# Nanobody variants against a Thermaceae PrcB family protein

The target, a protease complex subunit PrcB family protein from Thermaceae: PRRKPGPNPPAFLTWPPAPSVDFRTRSVAAFFWGLKPTGGYGLEVVGITYAGGTARVILNLQSPRPGAIVTQALTSPYVILELERVSRVVFTEPSGRVLAEARE

The starting nanobody, numbered sequentially along its chain: QLQLVESGGGLVQAGGSLRLSCTASGSGSPNGWFRQGPGKEREFVAYISERNGNPYYADSVKGRFTISRDNAKNTLYLQMNSLKSEDTAVYYCAARDPGPYRLFIVWGKGTRVTVSS

The two are predicted to dock like this:
Amino acid sequence: PRRKPGPNPPAFLTWPPAPSVDFRTRSVAAFFWGLKPTGGYGLEVVGITYAGGTARVILNLQSPRPGAIVTQALTSPYVILELERVSRVVFTEPSGRVLAEARE
Amino acid sequence: QLQLVESGGGLVQAGGSLRLSCTASGSGSPNGWFRQGPGKEREFVAYISERNGNPYYADSVKGRFTISRDNAKNTLYLQMNSLKSEDTAVYYCAARDPGPYRLFIVWGKGTRVTVSS
């Protein structure tokens, strides 16, 4: 199954071994926040809920506060999730704001 | 292995208060509360960020519920005030359990809260 909640390609040249995922009963989805100019950006999964063939993935996206001391290196926050079998994935903030969605 | 045990549920009158607790054993910390009402799907209630410690709430509970954590006891709390019949649900504690390739959400067994009118 294809889930593409974010726009970006994988970040690594040596991809970890493929997960042992049975796609007959499970789905895999990813969210890529995108390239960031510094450290201090965070992405946390708050939770995952399911309704009517849709997985709703709640994300907390955190940017550095003004004046924060951060590493001066490029970063690329992302998350890869194994889910129950679904036909649709929606990524939202805790407020309910939709960040991205994908359909099978 | 990470295990979560919720407690503090019970029967309470509308307008009343309850405090839920969730104690984790193993490597990890609980971060969130969800609930599942009768005939409904599990929904988000409250979350506390591991990065910055800030709380986040569903709109339906803002101003009435307060999430907090005691890191020394590895325990997550949910103070529920001004309870309404709509808050009747099984409340579940949640934690993230990162694997080498993917993230799992670990749930407790739940604690039942019933709000009578």
């Amino acid at each position: 199954p294809r889930r593409k909640p974010g726009p970006n390609p994988p970040a690594f040249l040596t991809w970890p071994p493929a997960p042992s995922v049975d796609f007959r009963t499970r789905s895999v989805a990813a969210f890529f926040w995108g390239l960031k100019p510094t450290g201090g950006y965070g992405l946390e999964v708050v939770g995952i809920t399911y309704a009517g063939g849709t997985a709703r993935v709640i994300l907390n996206l955190q940017s550095p506060r003004p004046g924060a001391i951060v590493t001066q290196a490029l970063t690329s926050p992302y998350v890869i999730l194994e889910l129950e079998r679904v036909s649709r994935v929606v990524f939202t903030e805790p407020s309910g704001r939709v960040l991205a969605e994908a359909r099978e | 292995q990470l295990q979560l045990v919720e407690s503090g549920g019970g029967l309470v009158q509308a307008g009343g208060s309850l405090r839920l607790s969730c104690t984790a054993s193993g490597s990890g910390s609980p971060n969130g509360w969800f609930r599942q009402g009768p005939g409904k799907e599990r929904e988000f209630v409250a979350y506390i960020s591991e990065r910055n410690g800030n709380p986040y709430y569903a709109d339906s509970v803002k101003g009435r519920f307060t999430i907090s954590r005691d890191n020394a006891k590895n325990t997550l709390y949910l103070q529920m005030n001004s309870l309404k019949s709509e808050d009747t649900a099984v409340y579940y504690c949640a934690a993230r359990d990162p694997g080498p390739y993917r993230l799992f959400i670990v749930w407790g067994k739940g604690t039942r809260v019933t709000v009578s009118s």

All structures and changes in binding were computed, and none was checked by experiment.

Trial 1. Changing binder tyrosine 56 to histidine, on the flank of CDR2, left predicted binding level with the starting design. Tyr56 had rested against target Asn60 and hydrogen-bonded to it, whereas histidine only grazed Asn60 and Gln62. Binder Arg96 also lost its salt bridge to target Glu44, so neither bond seemed essential. The edit was not kept.

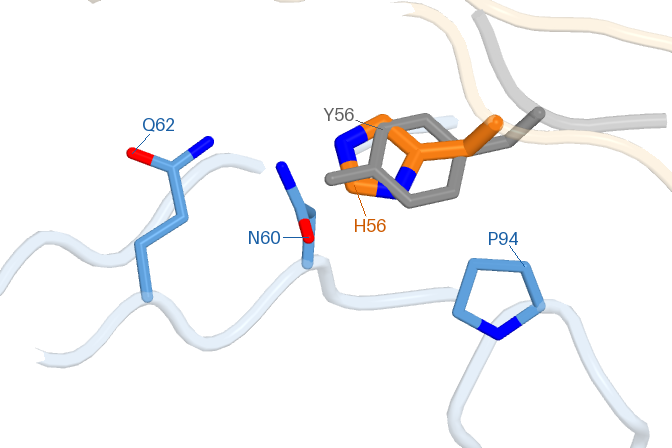
Tyrosine 56 to histidine near target Asn60, Gln62 and Pro94, with the old side chain gray, the new one orange and target residues blue. The close-ups each come from a single predicted structure, whose polar contacts are dashed; only those that persist from model to model count as bonds in the text.

Trial 2. With tyrosine 47 changed to tryptophan, on the binder strand entering CDR2, much of the predicted affinity was lost. Tyr47 had hydrogen-bonded to target Glu44 and lain against Glu44 and Val46. The variant could not be placed reliably, but extra bulk and the missing hydroxyl were plausible causes.

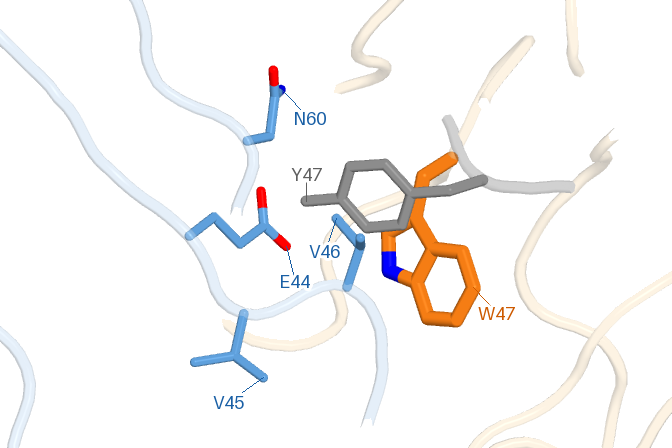
Tyrosine 47 to tryptophan, with target Glu44, Val45, Val46 and Asn60.

Trial 3. Arginine 96 to tyrosine, early in the binder's CDR3, lowered computed affinity relative to the best design so far. Arg96 had paired with target Glu44 and touched Val45. A neutral ring cannot form that salt bridge, but trial 1 had lost it harmlessly, and an uncertain pose left the cause open.

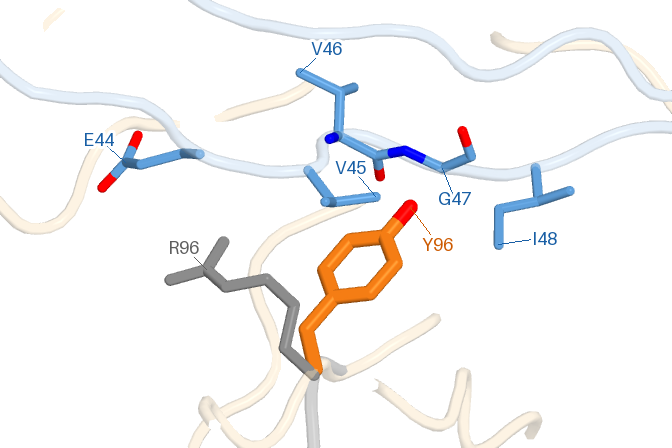
Arginine 96 to tyrosine, laid onto the earlier design's pose, with target Glu44 through Ile48.

Trial 4. For arginine 51 to glycine, in the binder's CDR2, the prediction was essentially flat. Arg51 had hydrogen-bonded to target Gln62 and the Gly40 backbone, and leaned on Gly42, Glu44 and Gln62. Glycine retained only the main-chain hydrogen bond to Glu44, suggesting that the long side chain added little overall. Arginine stayed.

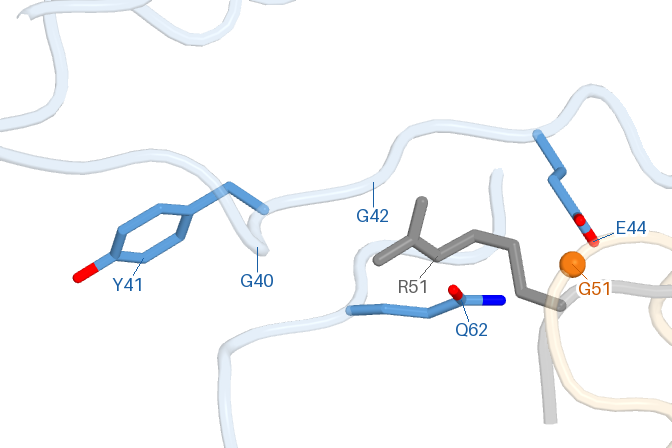
Arginine 51 to glycine, with target Gly40, Gly42, Glu44 and Gln62.

Trial 5. Binder tyrosine 47 to valine was predicted to bind far worse than the best design so far. No dependable pose emerged. Valine cannot hydrogen-bond to target Glu44 through its side chain, and was probably too short to cover Val46 as the ring had.

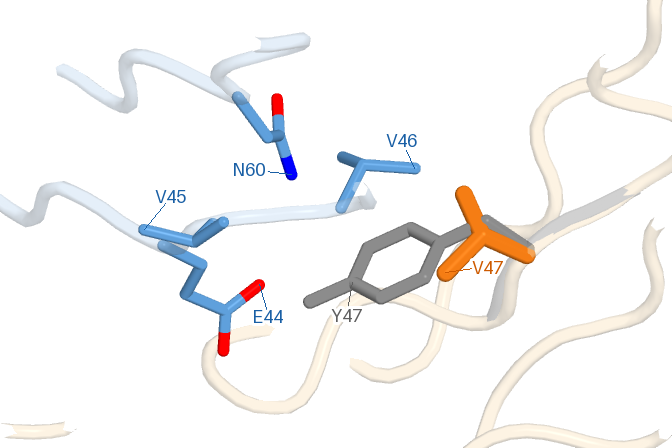
Tyrosine 47 to valine, laid onto the earlier design's pose, with target Glu44 and Val46.

Trial 6. Changing binder arginine 51 to asparagine brought no clear gain or loss in predicted affinity. Of arginine's contacts, the amide kept only a hydrogen bond to target Gln62. Elsewhere, binder Ile105 met target Gly47, while binder Arg96 left target Val45. The position again looked tolerant, and the edit was set aside.

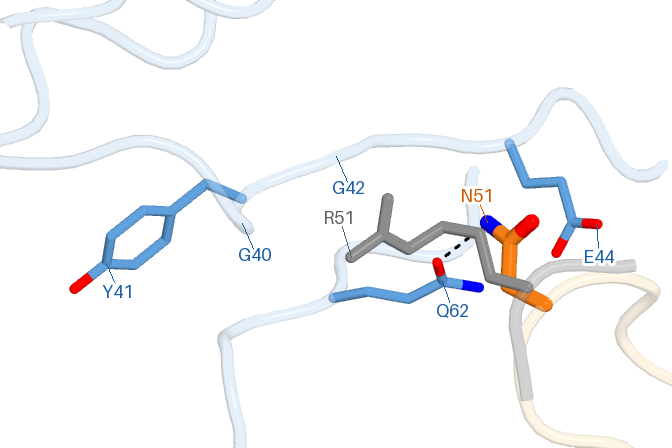
Arginine 51 to asparagine, with target Gly40, Gly42, Glu44 and Gln62.

Trial 7. In silico, binder tyrosine 47 to methionine sharply reduced affinity relative to the best design so far. Its binding geometry was unresolved, but a flexible hydrophobic chain apparently could not replace a ring that both covered target Val46 and bonded to Glu44.

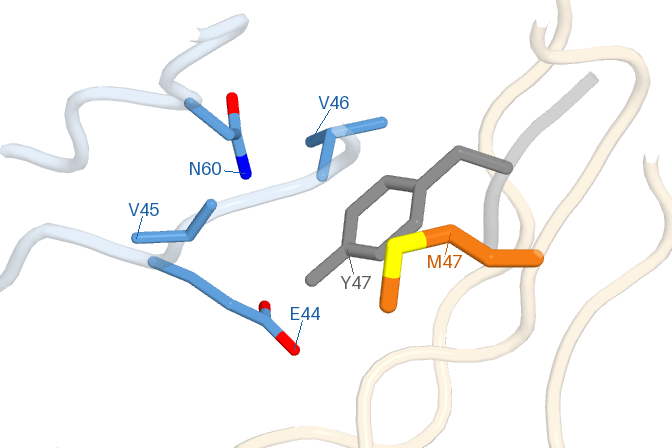
Tyrosine 47 to methionine, with target Glu44, Val46 and Asn60.

Trial 8. For binder tyrosine 47 to leucine, predicted binding was down steeply. Leucine offered nonpolar bulk but no hydroxyl for target Glu44. The model gave no trustworthy placement, though the result suggested that hydrophobicity alone was insufficient.

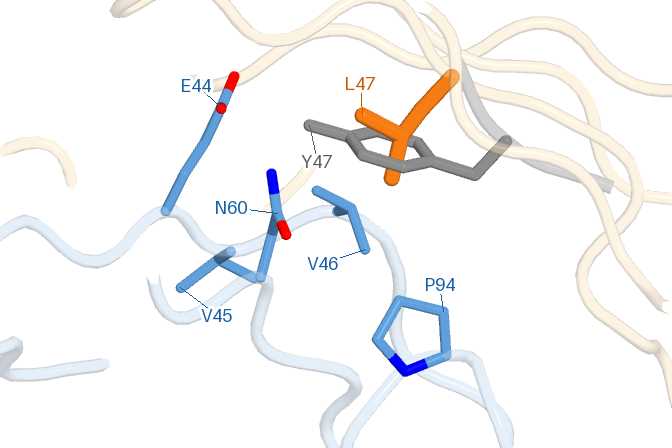
Tyrosine 47 to leucine, with target Glu44, Val46, Asn60 and Pro94.

Trial 9. Leucine 103 to isoleucine, in the binder's CDR3, gave predicted binding about equal to the best design so far. Leucine had nestled against target Val45 and Leu81, while its isomer only brushed these and Glu82. The looser contact carried no evident cost, but leucine was retained.

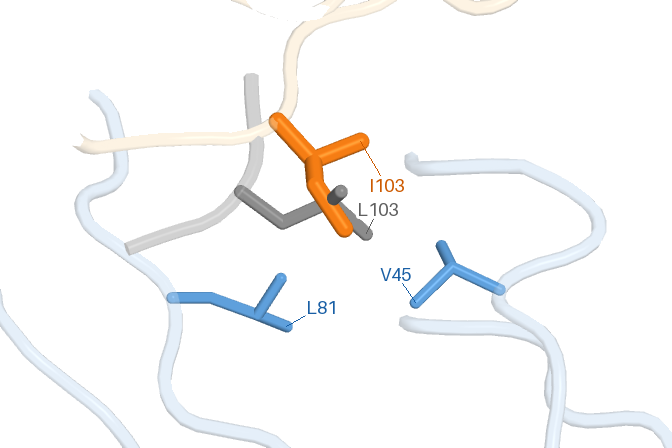
Leucine 103 to isoleucine, with target Val45 and Leu81.

Trial 10. As a result of changing binder tyrosine 47 to proline, expected affinity fell heavily. There was no reliable pose to inspect. Proline removed the ring and hydroxyl that had engaged target Glu44 and Val46, and may also have distorted the binder's strand.

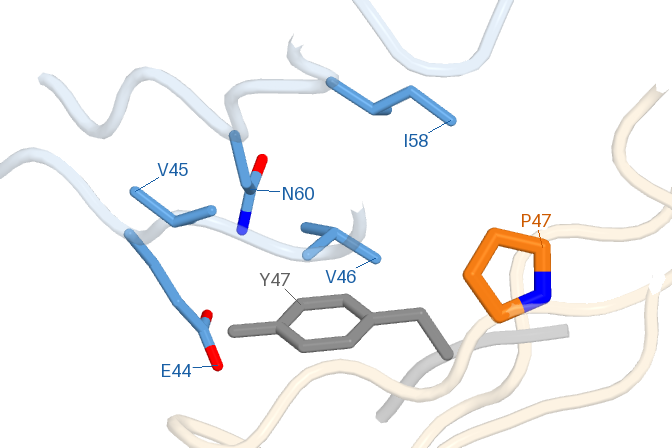
Tyrosine 47 to proline, with target Glu44, Val46, Ile58 and Asn60.

Trial 11. Arginine 102 to glycine, in the binder's CDR3, improved computed affinity over the best design so far. Arginine's salt bridge to target Glu82 disappeared, and glycine merely skimmed Ile80, Leu81 and Glu82. Binder Arg96 also lost its salt bridge to target Glu44, while binder Tyr101 gained contact with target Val21. Glycine's flexibility may have let the loop settle more comfortably. The edit was carried forward.

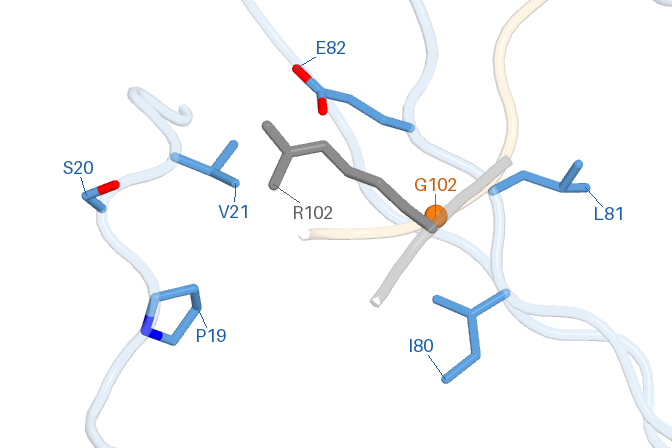
Arginine 102 to glycine, with target Val21, Ile80, Leu81 and Glu82.

Trial 12. For isoleucine 105 to tryptophan, late in the binder's CDR3, predicted binding was down from the Gly102 design. Isoleucine had sat against target Gly47 and Ile48. The indole may have been too large to lie so close to that strand, although the variant's placement was uncertain.

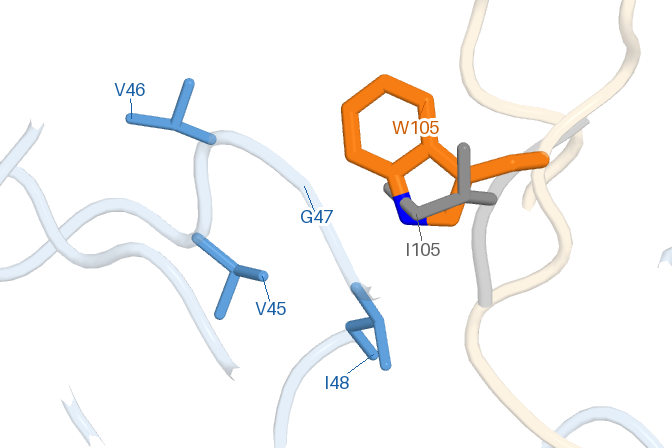
Isoleucine 105 to tryptophan, with target Val45 through Ile48.

Trial 13. Serine 49 to aspartate, in the binder's CDR2, was predicted to be far worse than the best design so far. Serine had hydrogen-bonded to target Glu44 and Gln62. No convincing pose was found, but replacing a hydrogen-bond donor with a negative charge beside Glu44 probably caused repulsion.

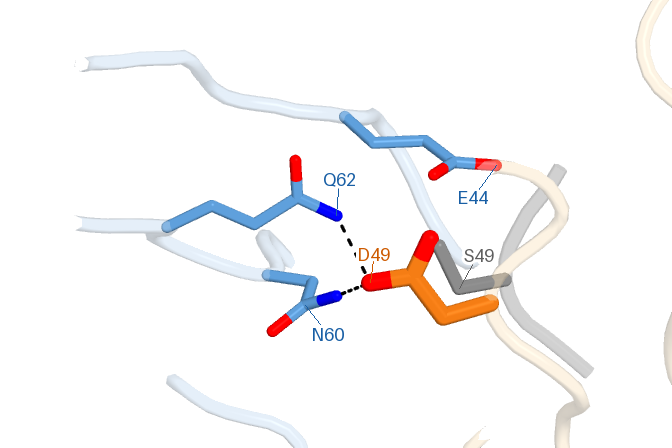
Serine 49 to aspartate, with target Glu44, Asn60 and Gln62.

Trial 14. Changing binder tyrosine 56 to leucine produced a large gain in predicted affinity. Leucine stayed against target Asn60 without tyrosine's hydrogen bond, and binder Arg42 lost contact with target Thr49. These contacts did not explain the gain, though a compact aliphatic group may have fitted better than tyrosine or histidine. Leu56 joined Gly102 in the best design so far.

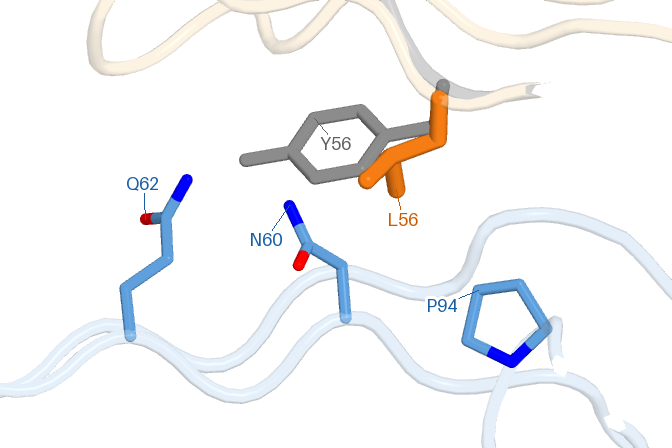
Tyrosine 56 to leucine, with target Asn60, Gln62 and Pro94.

Trial 15. On this new background, binder arginine 96 to tyrosine greatly lowered modelled affinity. Arginine had touched target Val45 and hydrogen-bonded to its backbone. Tyrosine contacted Val45 and Ile48 and bonded to the Val46 and Gly47 backbone. However, binder Phe34 lost target Val46 and Ile58, and binder Phe44 lost target Pro94. The local gains seemed to cost more valuable framework packing.

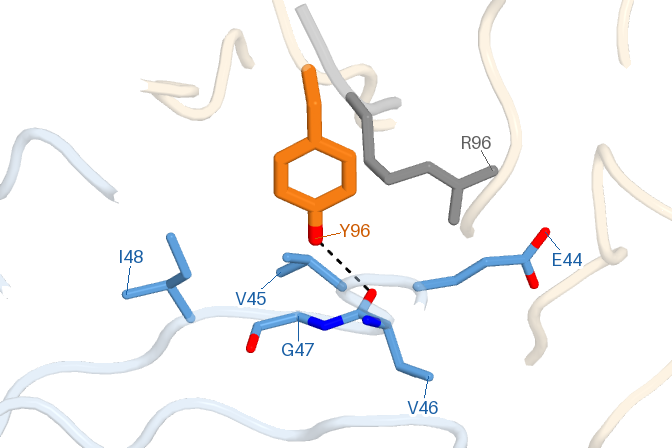
Arginine 96 to tyrosine, with target Glu44 through Ile48.

Trial 16. For binder tyrosine 47 to leucine, now alongside Leu56 and Gly102, predicted binding was far below the best design so far. The variant again had no credible pose. Tyrosine's contacts with target Glu44 and Val46 apparently remained necessary despite the improvements elsewhere.

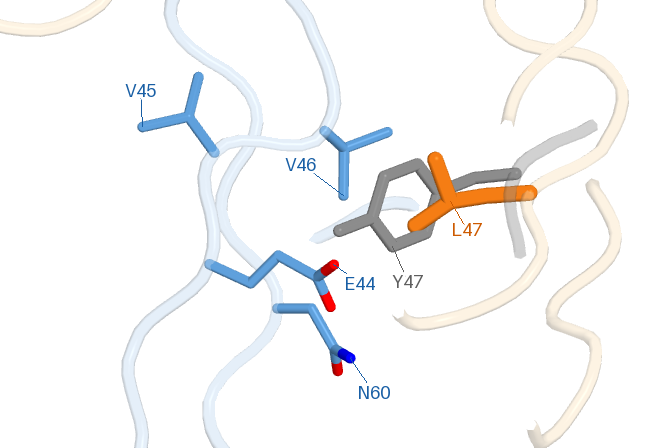
Tyrosine 47 to leucine, with target Glu44, Val45, Val46 and Asn60.

Trial 17. In silico, tyrosine 101 to isoleucine, in the binder's CDR3, raised affinity over the best design so far. Tyrosine had spanned target Pro19, Ser20 and Val21, hydrogen-bonding to Ser20's side chain and backbone. Isoleucine kept only the Val21 contact. A simple aliphatic pairing may have been worth more than polar bonds competing with water, although the contacts alone did not establish this. The edit was kept.

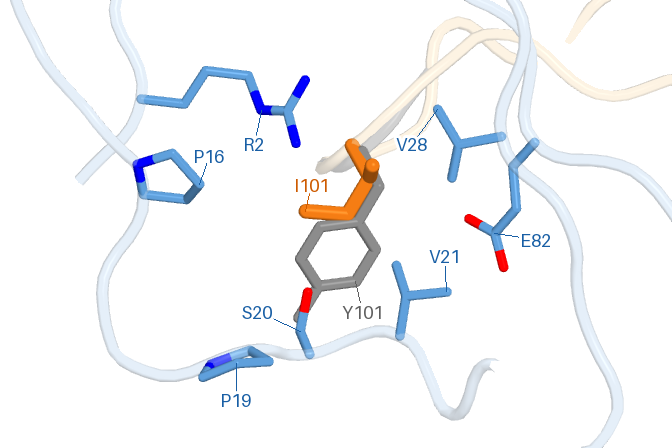
Tyrosine 101 to isoleucine, with target Pro19, Ser20, Val21 and Val28.

The best design overall combined tyrosine 56 to leucine, tyrosine 101 to isoleucine and arginine 102 to glycine. It had a confidently modelled interface and was predicted to bind far better than the start.

Its sequence: QLQLVESGGGLVQAGGSLRLSCTASGSGSPNGWFRQGPGKEREFVAYISERNGNPLYADSVKGRFTISRDNAKNTLYLQMNSLKSEDTAVYYCAARDPGPIGLFIVWGKGTRVTVSS

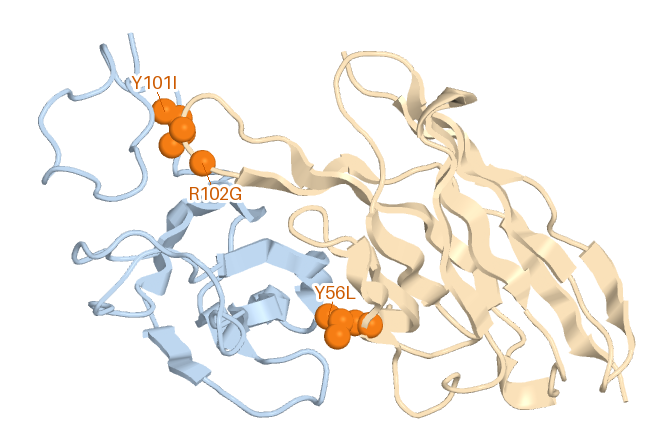
The whole final complex, with the target pale blue, the binder pale orange and side chains that differ from the start as orange spheres.

The predictions favored a binder that covered the target strand from Glu44 to Thr49 and offered Glu44 neutral hydroxyl donors, here binder Tyr47 and Ser49. Around them, binder Phe34 and Phe44 supplied aromatic packing near target Val46, binder Arg96 held the target's Val45 backbone, and binder Ile105 lay against target Gly47 and Ile48. Binder Leu103 covered target Val45, Val79 and Leu81, with main-chain hydrogen bonds to Ile80 and Glu82.

Among the residues tried, the models preferred aliphatic side chains at binder positions 56 and 101 and glycine at 102, while tolerating smaller residues at 51 and isoleucine at 103. They disfavored every replacement tried for Tyr47, a negative charge at 49, tyrosine at 96 and tryptophan at 105. More polar bonds were no guide to better predicted binding, since each retained edit gave up a hydrogen bond or salt bridge.